# Shaping a nanobody around a proline loop

A proline, flanked by a methionine and a second proline, sits in a loop of an RND transporter from Hydrogenophaga. This protein, possibly represented here by a single domain, is our target, and the binder is a nanobody modelled against that loop.

Target sequence: MHQPSSRTLQRLAARLATTVLIGSATIAHSQTAPPAPASPAASPAASLPLVAAEVRKVDLRAGKITLKHGEIPNLEMPPMTMVFVVEDAALLDQLKPGDRVKFTADKRLGSYKVLTLQRDE

Starting nanobody: QVQLQESGGGLVQTGGSLRLSCKASGRTSNIILIAWSRQAPGKQREFVASINLRDGTTYYSGSVKGRFTVSRDNAKETVYLQMNDLKPEDSAVYYCAAIVSIDDDDDYAFDMYWGRGTQVTVSS

A model of the two together, with the target as the first chain:
Amino acid sequence: MHQPSSRTLQRLAARLATTVLIGSATIAHSQTAPPAPASPAASPAASLPLVAAEVRKVDLRAGKITLKHGEIPNLEMPPMTMVFVVEDAALLDQLKPGDRVKFTADKRLGSYKVLTLQRDE
Amino acid sequence: QVQLQESGGGLVQTGGSLRLSCKASGRTSNIILIAWSRQAPGKQREFVASINLRDGTTYYSGSVKGRFTVSRDNAKETVYLQMNDLKPEDSAVYYCAAIVSIDDDDDYAFDMYWGRGTQVTVSS
């Protein structure tokens, strides 16, 4: 008989059902997410700000990348050149020194990690 | 392990100048970079300027480039922010921060240490 949290979920579901009245709600998936023209669409990890950088070194075997990056607002980190851990080695494929990229990063378990990365060119 | 103390804030008129100081103490030999950031009421803290203590490289935000200069005095373990041609938009609490290497063998493990801040107020 302890279900106070299910009422919160029921409120969310009712609001999602009401979104049908916002026009194409049946077309909006869980859409429910409001249109946010000021906010770009992002993956969950990419809710963090995208940062521009230049690749300075790629170490595929160690799963690391050296980036000369701009300010990283979520870390309050100034522009600098540093090494990041990249746990998804597929992100490092085809990168080479001099490439320009956009990336997101966070600090996890004492290490600075790239969460998403894409080549600009 | 690293303590930072800002000083030099105050009230100044538009077009005026101030020089902020960031004095570092404690285990300062591991400091890689000192940055200045600022926070105006109701806004997020934003980057202003930085100096890399290993190679002397400096960076400036677009809003301050050409008006602010960051420099260091190694003998006093102090980094300065010279602020010229101040505008009301420069009014904020100014913080210095240190990026410190904390592990020789754990590639690029860093901590950031922040000072308490110093108020800069630019009047019209």

All structures and effects here come from computer prediction, not measurement. Residues are numbered sequentially along each chain, not by an antibody scheme.

The proline is target P78, and it is initially surrounded by binder L33, A35, F47 and I99. Each variant is built from the reference, meaning the best design so far, and compared with it. Mutations are always in the binder.

## 1. Y to L at position 108

Y108, in CDR3, rests against target V83. If it becomes leucine, the binder is predicted to bind about equally well, so the starting design stays the reference.

Leucine contacts target K64, V83, F84 and V85. Touching more residues need not improve an interface, and the aromatic ring appears dispensable.

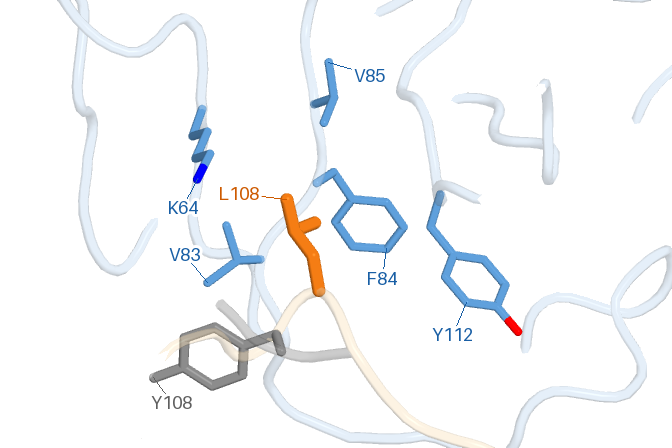
Y to L at position 108 near target K64, V83, F84 and V85, with the old side chain (gray) overlaid on the new pose, the new one orange and target residues blue. Each close-up shows one of several predicted models, with close polar atoms joined by dashes; the description keeps to bonds found in a majority of the models.

## 2. L to F at position 33, D to I at position 111

L33 in CDR1 lies against target P78, while D111 in CDR3 grazes target K107. Bearing both mutations, the binder is expected to bind far less strongly.

F33 meets target M80 instead, I111 finds no lasting partner, and the nanobody shifts, separating its A35 from target P78. The ring may be too bulky, but either mutation could be responsible.

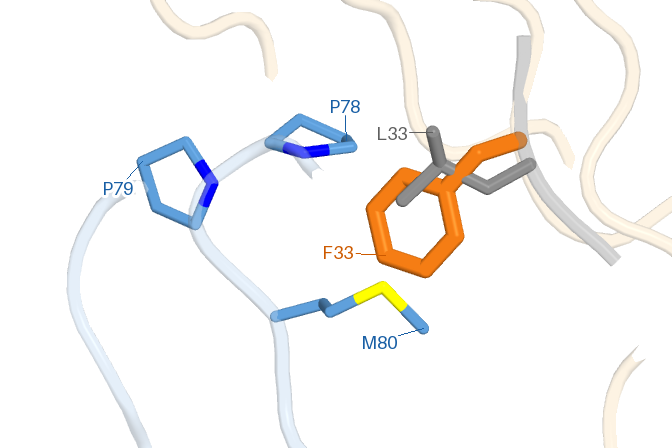
L to F at position 33, with target P78, P79 and M80.

## 3. S to F at position 50, D to H at position 106

S50 in CDR2 brushes target P79, and D106 in CDR3 has no consistent contact. Predicted binding after these mutations is much weaker.

The model cannot place this variant reliably, so there are no new contacts to interpret. Crowding of the prolines by F50 is plausible, though H106 may also contribute.

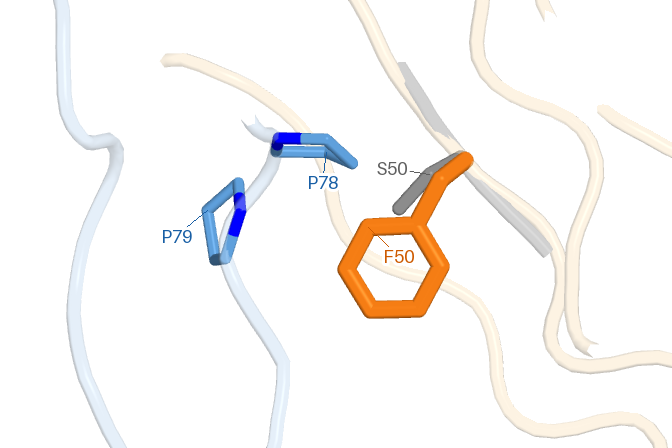
S to F at position 50, overlaid on the earlier pose beside target P78 and P79.

## 4. I to R at position 32, Y to L at position 108

I32 in CDR1 has no stable partner, and Y108 leans on target V83. Against the reference, the pair is computed to bind better, and both mutations are carried forward.

In a shifted pose, R32 donates a hydrogen bond to the backbone of target T81. L108 only skims target K64 and V83, and binder D107 loses its salt bridge to that lysine. Since L108 alone changes little, the gain probably depends on arginine, whose long polar side chain can make a bond that isoleucine's cannot.

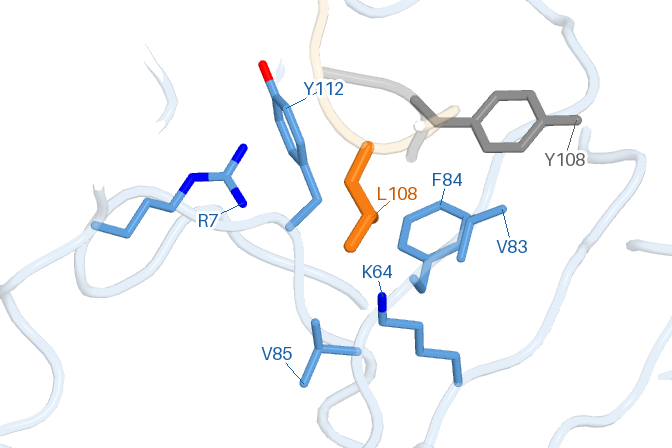
Y to L at position 108 near target K64 and V83, with the old binder overlaid on the new pose.

## 5. A to I at position 35, Y to N at position 59

A35 in CDR1 touches target P78, and Y59 in CDR2 lies against target P79. Our model estimates that these mutations greatly diminish binding.

The pose moves, with I35 still on P78 but N59 hardly reaching P79. Aromatic rings pack well against proline, so losing tyrosine is a likely cost, although added bulk at position 35 could also matter.

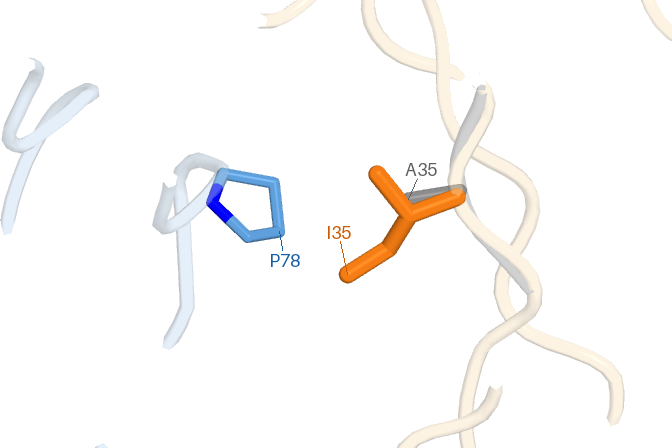
A to I at position 35 beside target P78, with the old binder overlaid on the new pose.

## 6. L to Y at position 33, A to P at position 109

L33 contacts target P78, whereas A109 in CDR3 holds no regular contact. Relative to the reference, these mutations seem to disfavor complex formation in the model.

Y33 presses on target M80 and hydrogen-bonds to the backbone of target T81, which binder R32 releases as the pose changes. P109 just reaches target G110. An oversized ring or a stiffened CDR3 could each explain the decline.

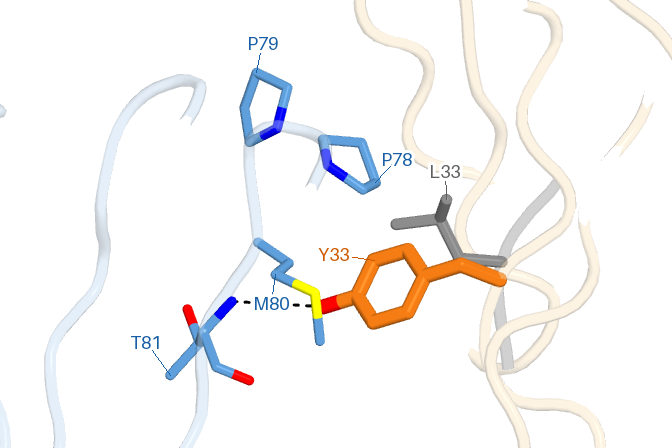
L to Y at position 33, with target P78, P79, M80 and T81.

## 7. I to F at position 99

I99 in CDR3 sits against target P78 and M80. If phenylalanine replaces it, predicted binding stays about the same, and the reference keeps isoleucine.

F99 contacts target M77 and M80. The binder resettles, bringing its S50 onto target P78 and its L108 into a backbone hydrogen bond with target V83. However, binder R32 and F47 lose their hydrogen bonds, and binder F110 leaves target M77. Gains and losses may cancel.

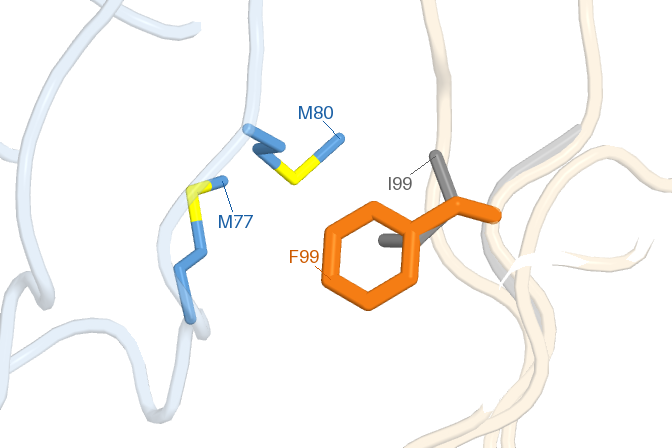
I to F at position 99 near target M77 and M80, with the old binder overlaid on the new pose.

## 8. L to G at position 33, I to L at position 102

L33 rests on target P78, and I102 in CDR3 lightly touches target H2, Q3 and P4. With both mutations, the binder is predicted to bind much less strongly.

No dependable pose emerges. Glycine removes a packing side chain and loosens the backbone, a plausible cause that cannot be separated from the change at position 102.

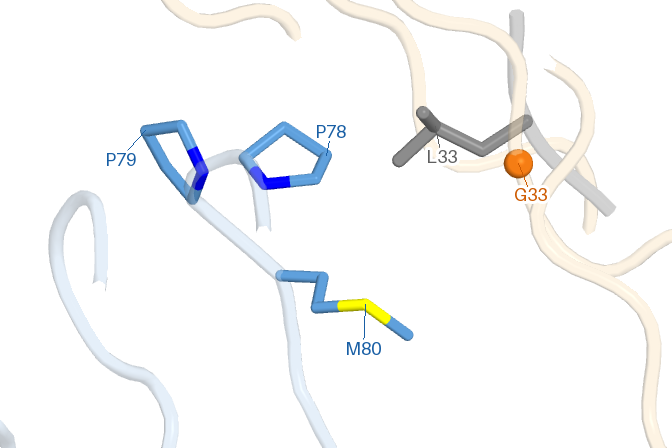
L to G at position 33, with target P78, P79 and M80.

## 9. L to A at position 33

Here only L33, a partner of target P78, changes. Modelled binding after this mutation is far weaker.

Alanine keeps no persistent contact, and the nanobody moves. A methyl group is probably too short to fill the space against the target loop.

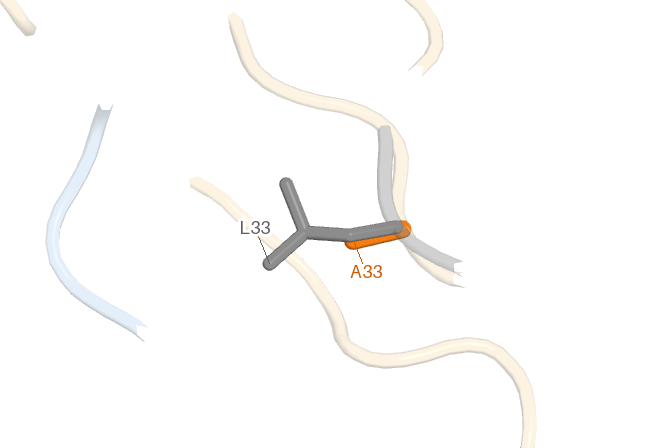
L to A at position 33, with the old binder overlaid on the new pose and no target residue close enough to draw.

## 10. A to E at position 109

A109 has no settled contact with the target. The computed comparison finds this variant roughly equivalent to the reference, so alanine stays.

Glutamate merely grazes target G110. The position seems peripheral enough to accept a charge without benefiting from it.

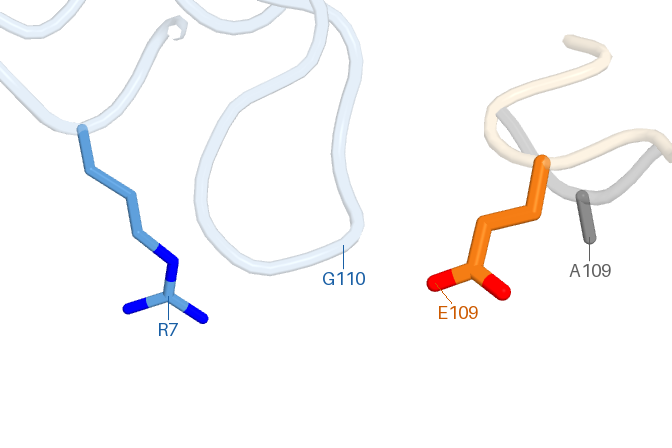
A to E at position 109, with target R7 and G110.

## 11. R to E at position 32, S to P at position 50

R32 bonds to the backbone of target T81, and S50 skims target P79. Our model estimates that the two mutations sharply reduce binding.

E32 loses contact, while P50 meets target P78. In the altered pose, binder F47 trades target E71 and P79 for E76 and M77. Glutamate cannot donate arginine's hydrogen bond, and proline may distort the binder's backbone, so both are suspects.

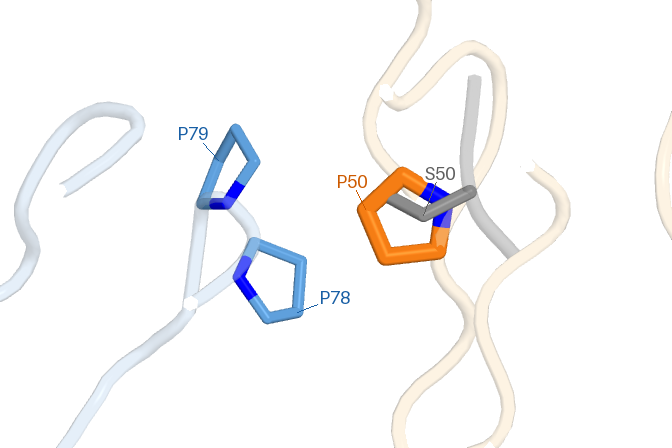
S to P at position 50, with target P78 and P79.

## 12. L to I at position 33

L33, lying on target P78, is exchanged for its isomer. Relative to the reference, this is predicted to favor complex formation, and the variant becomes the new reference.

I33 settles against target M80 as the pose adjusts, and binder F47 loses its backbone hydrogen bond to target E71. Reaching M80 is unlikely to be the whole explanation, since F33 and Y33 do so too. Isoleucine, branching nearer the backbone, may supply a better shape without extra bulk.

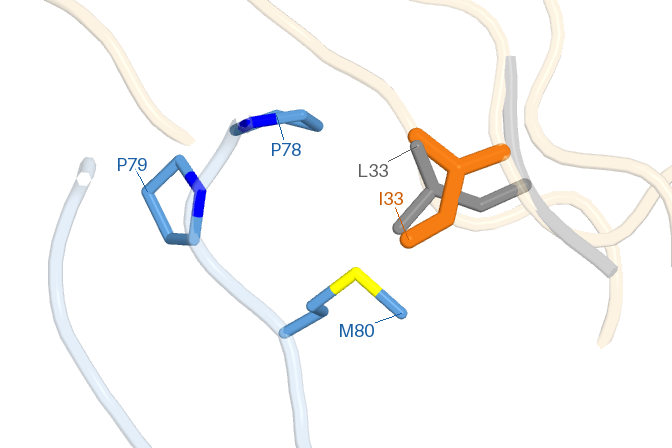
L to I at position 33, with target P78, P79 and M80.

## 13. Y to R at position 59, L to F at position 108

In this reference, Y59 contacts target P79 and L108 contacts target V83. If both are mutated, the binder is expected to bind far worse.

Both new residues keep those partners, and the shifted pose even restores the salt bridge from binder D107 to target K64. The contacts do not explain the drop, though arginine may be a poor substitute for a ring against proline.

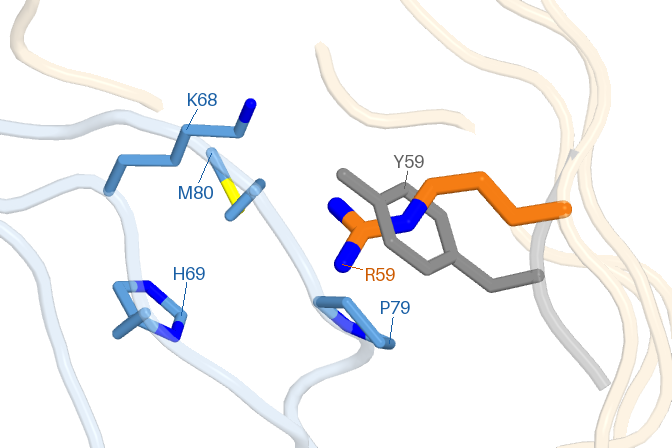
Y to R at position 59, with target K68, H69, P79 and M80.

## 14. I to T at position 33

I33 nestles against target M80. Bearing threonine instead, the binder is predicted to bind less strongly.

T33 only brushes target P78, and binder F110 parts from target M77, although binder F47 and L108 gain contacts. Threonine keeps the branching but is smaller and polar, suggesting that hydrophobic volume matters as well as shape.

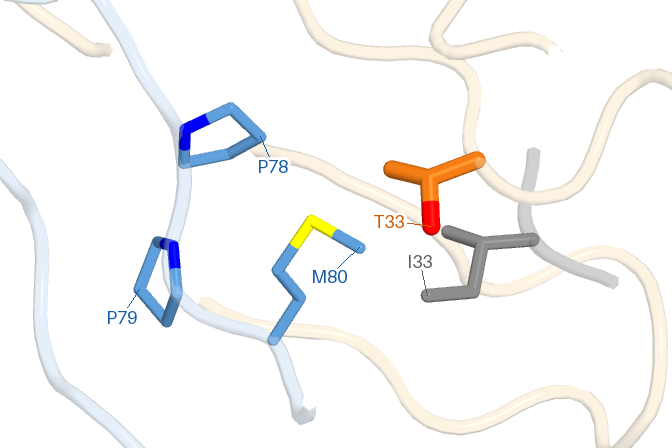
I to T at position 33, with target P78, P79 and M80.

## 15. S to K at position 50

S50 makes glancing contact with target P78 and P79. Computed binding after the change to lysine is much weaker.

K50 hydrogen-bonds to the backbone of P79, and binder F47 regains its bond to target E71, yet the pose shifts. Fitting a long, charged side chain beside the prolines probably costs more than these bonds return.

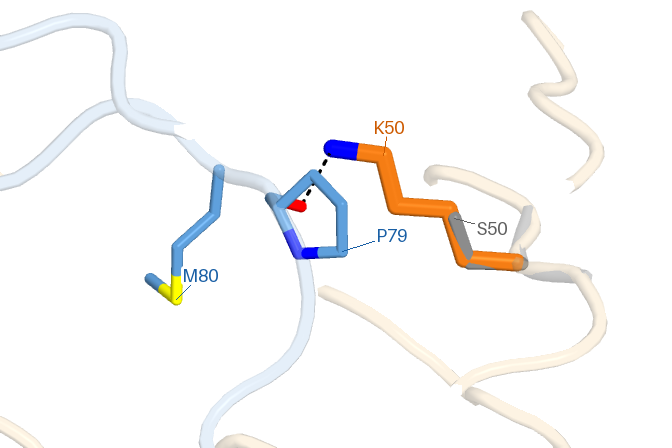
S to K at position 50 near target P79 and M80, with the old binder overlaid on the new pose.

## 16. Y to K at position 59, L to Y at position 108

Y59 rests on target P79, and L108 on target V83. Set against the reference, this variant is predicted to bind far worse.

Y108 still meets V83 in the displaced pose, but K59 lies near the equally positive target K68. Repulsion and lost proline packing are likely costs, although neither mutation is tested alone here.

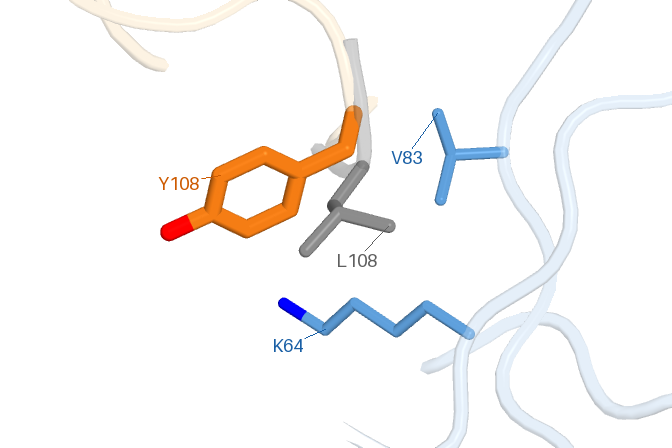
L to Y at position 108 near target K64 and V83, with the old binder overlaid on the new pose.

## 17. I to F at position 99

I99 still contacts target P78 and M80, now in a binder carrying I33. Our model estimates that phenylalanine boosts binding, and it joins the reference.

F99 spans target M77, P78 and M80, whose sulfur atoms and proline ring suit an aromatic partner. As the pose shifts, binder S50 closes on target P78, binder L108 moves its packing to target T81 and M82, and binder R32 loses its hydrogen bond. The same mutation is neutral alongside L33 in variant 7, so I33 may let the ring reach all three residues.

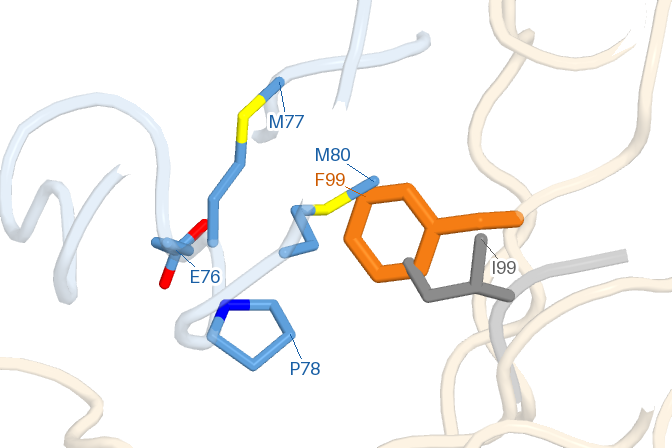
I to F at position 99, with target E76, M77, P78 and M80.

## 18. Y to I at position 59

Y59 continues to lie against target P79. Relative to the reference, isoleucine is predicted to strongly disfavor complex formation.

I59 still touches P79, but the binder moves, pulling its S50 off target P78 and its M112 off target E76. Hydrophobicity alone seems insufficient, and tyrosine's broad ring may help set the nanobody's orientation.

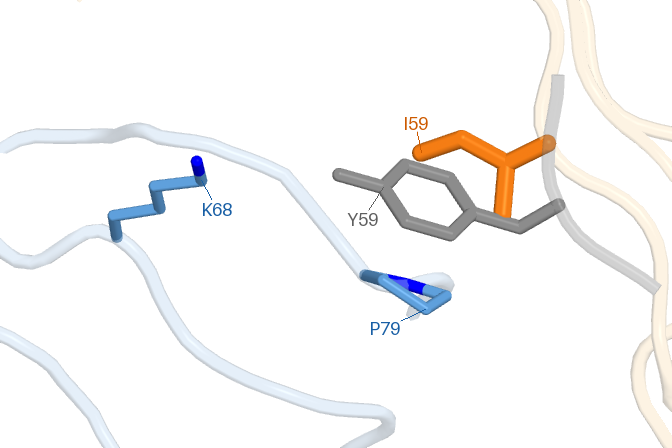
Y to I at position 59, with target K68 and P79.

## The resulting design

Variant 17 is the best overall, with a confidently modelled interface and far better predicted binding than the start. It carries I to R at position 32, L to I at position 33, I to F at position 99 and Y to L at position 108.

Final nanobody: QVQLQESGGGLVQTGGSLRLSCKASGRTSNIRIIAWSRQAPGKQREFVASINLRDGTTYYSGSVKGRFTVSRDNAKETVYLQMNDLKPEDSAVYYCAAFVSIDDDDDLAFDMYWGRGTQVTVSS

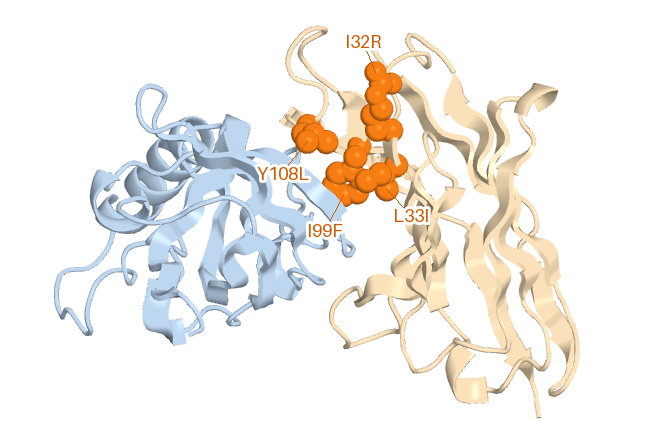
The final complex, with the target pale blue, the binder pale orange and side chains that differ from the start as orange spheres.

## What this target wants

The predictions favor close, mostly hydrophobic packing around target M77, P78, P79 and M80. On the binder, that means isoleucine at position 33, phenylalanine at 99 in combination with it, and tyrosine at 59 against target P79. Small binder residues, A35 and S50, join framework F47 around target P78.

At the edges, binder R45 forms a salt bridge with target E76, which binder M112 and W114 also contact, and binder F110 covers target M80 and M82. These binder positions are not varied, so their preferences remain untested. Binder L108 pairs its backbone with target V83, and its side chain seems less critical. Arginine appears useful at binder position 32, although its hydrogen bond does not persist.

The predictions argue against shrinking position 33 or making it polar, putting lysine at 50, or replacing the ring at 59. Aromatics at 33, extra bulk at 35, and phenylalanine or proline at 50 also look unfavorable, though only from paired mutations. Overall, they favor a snug fit around the two prolines over extra hydrogen bonds.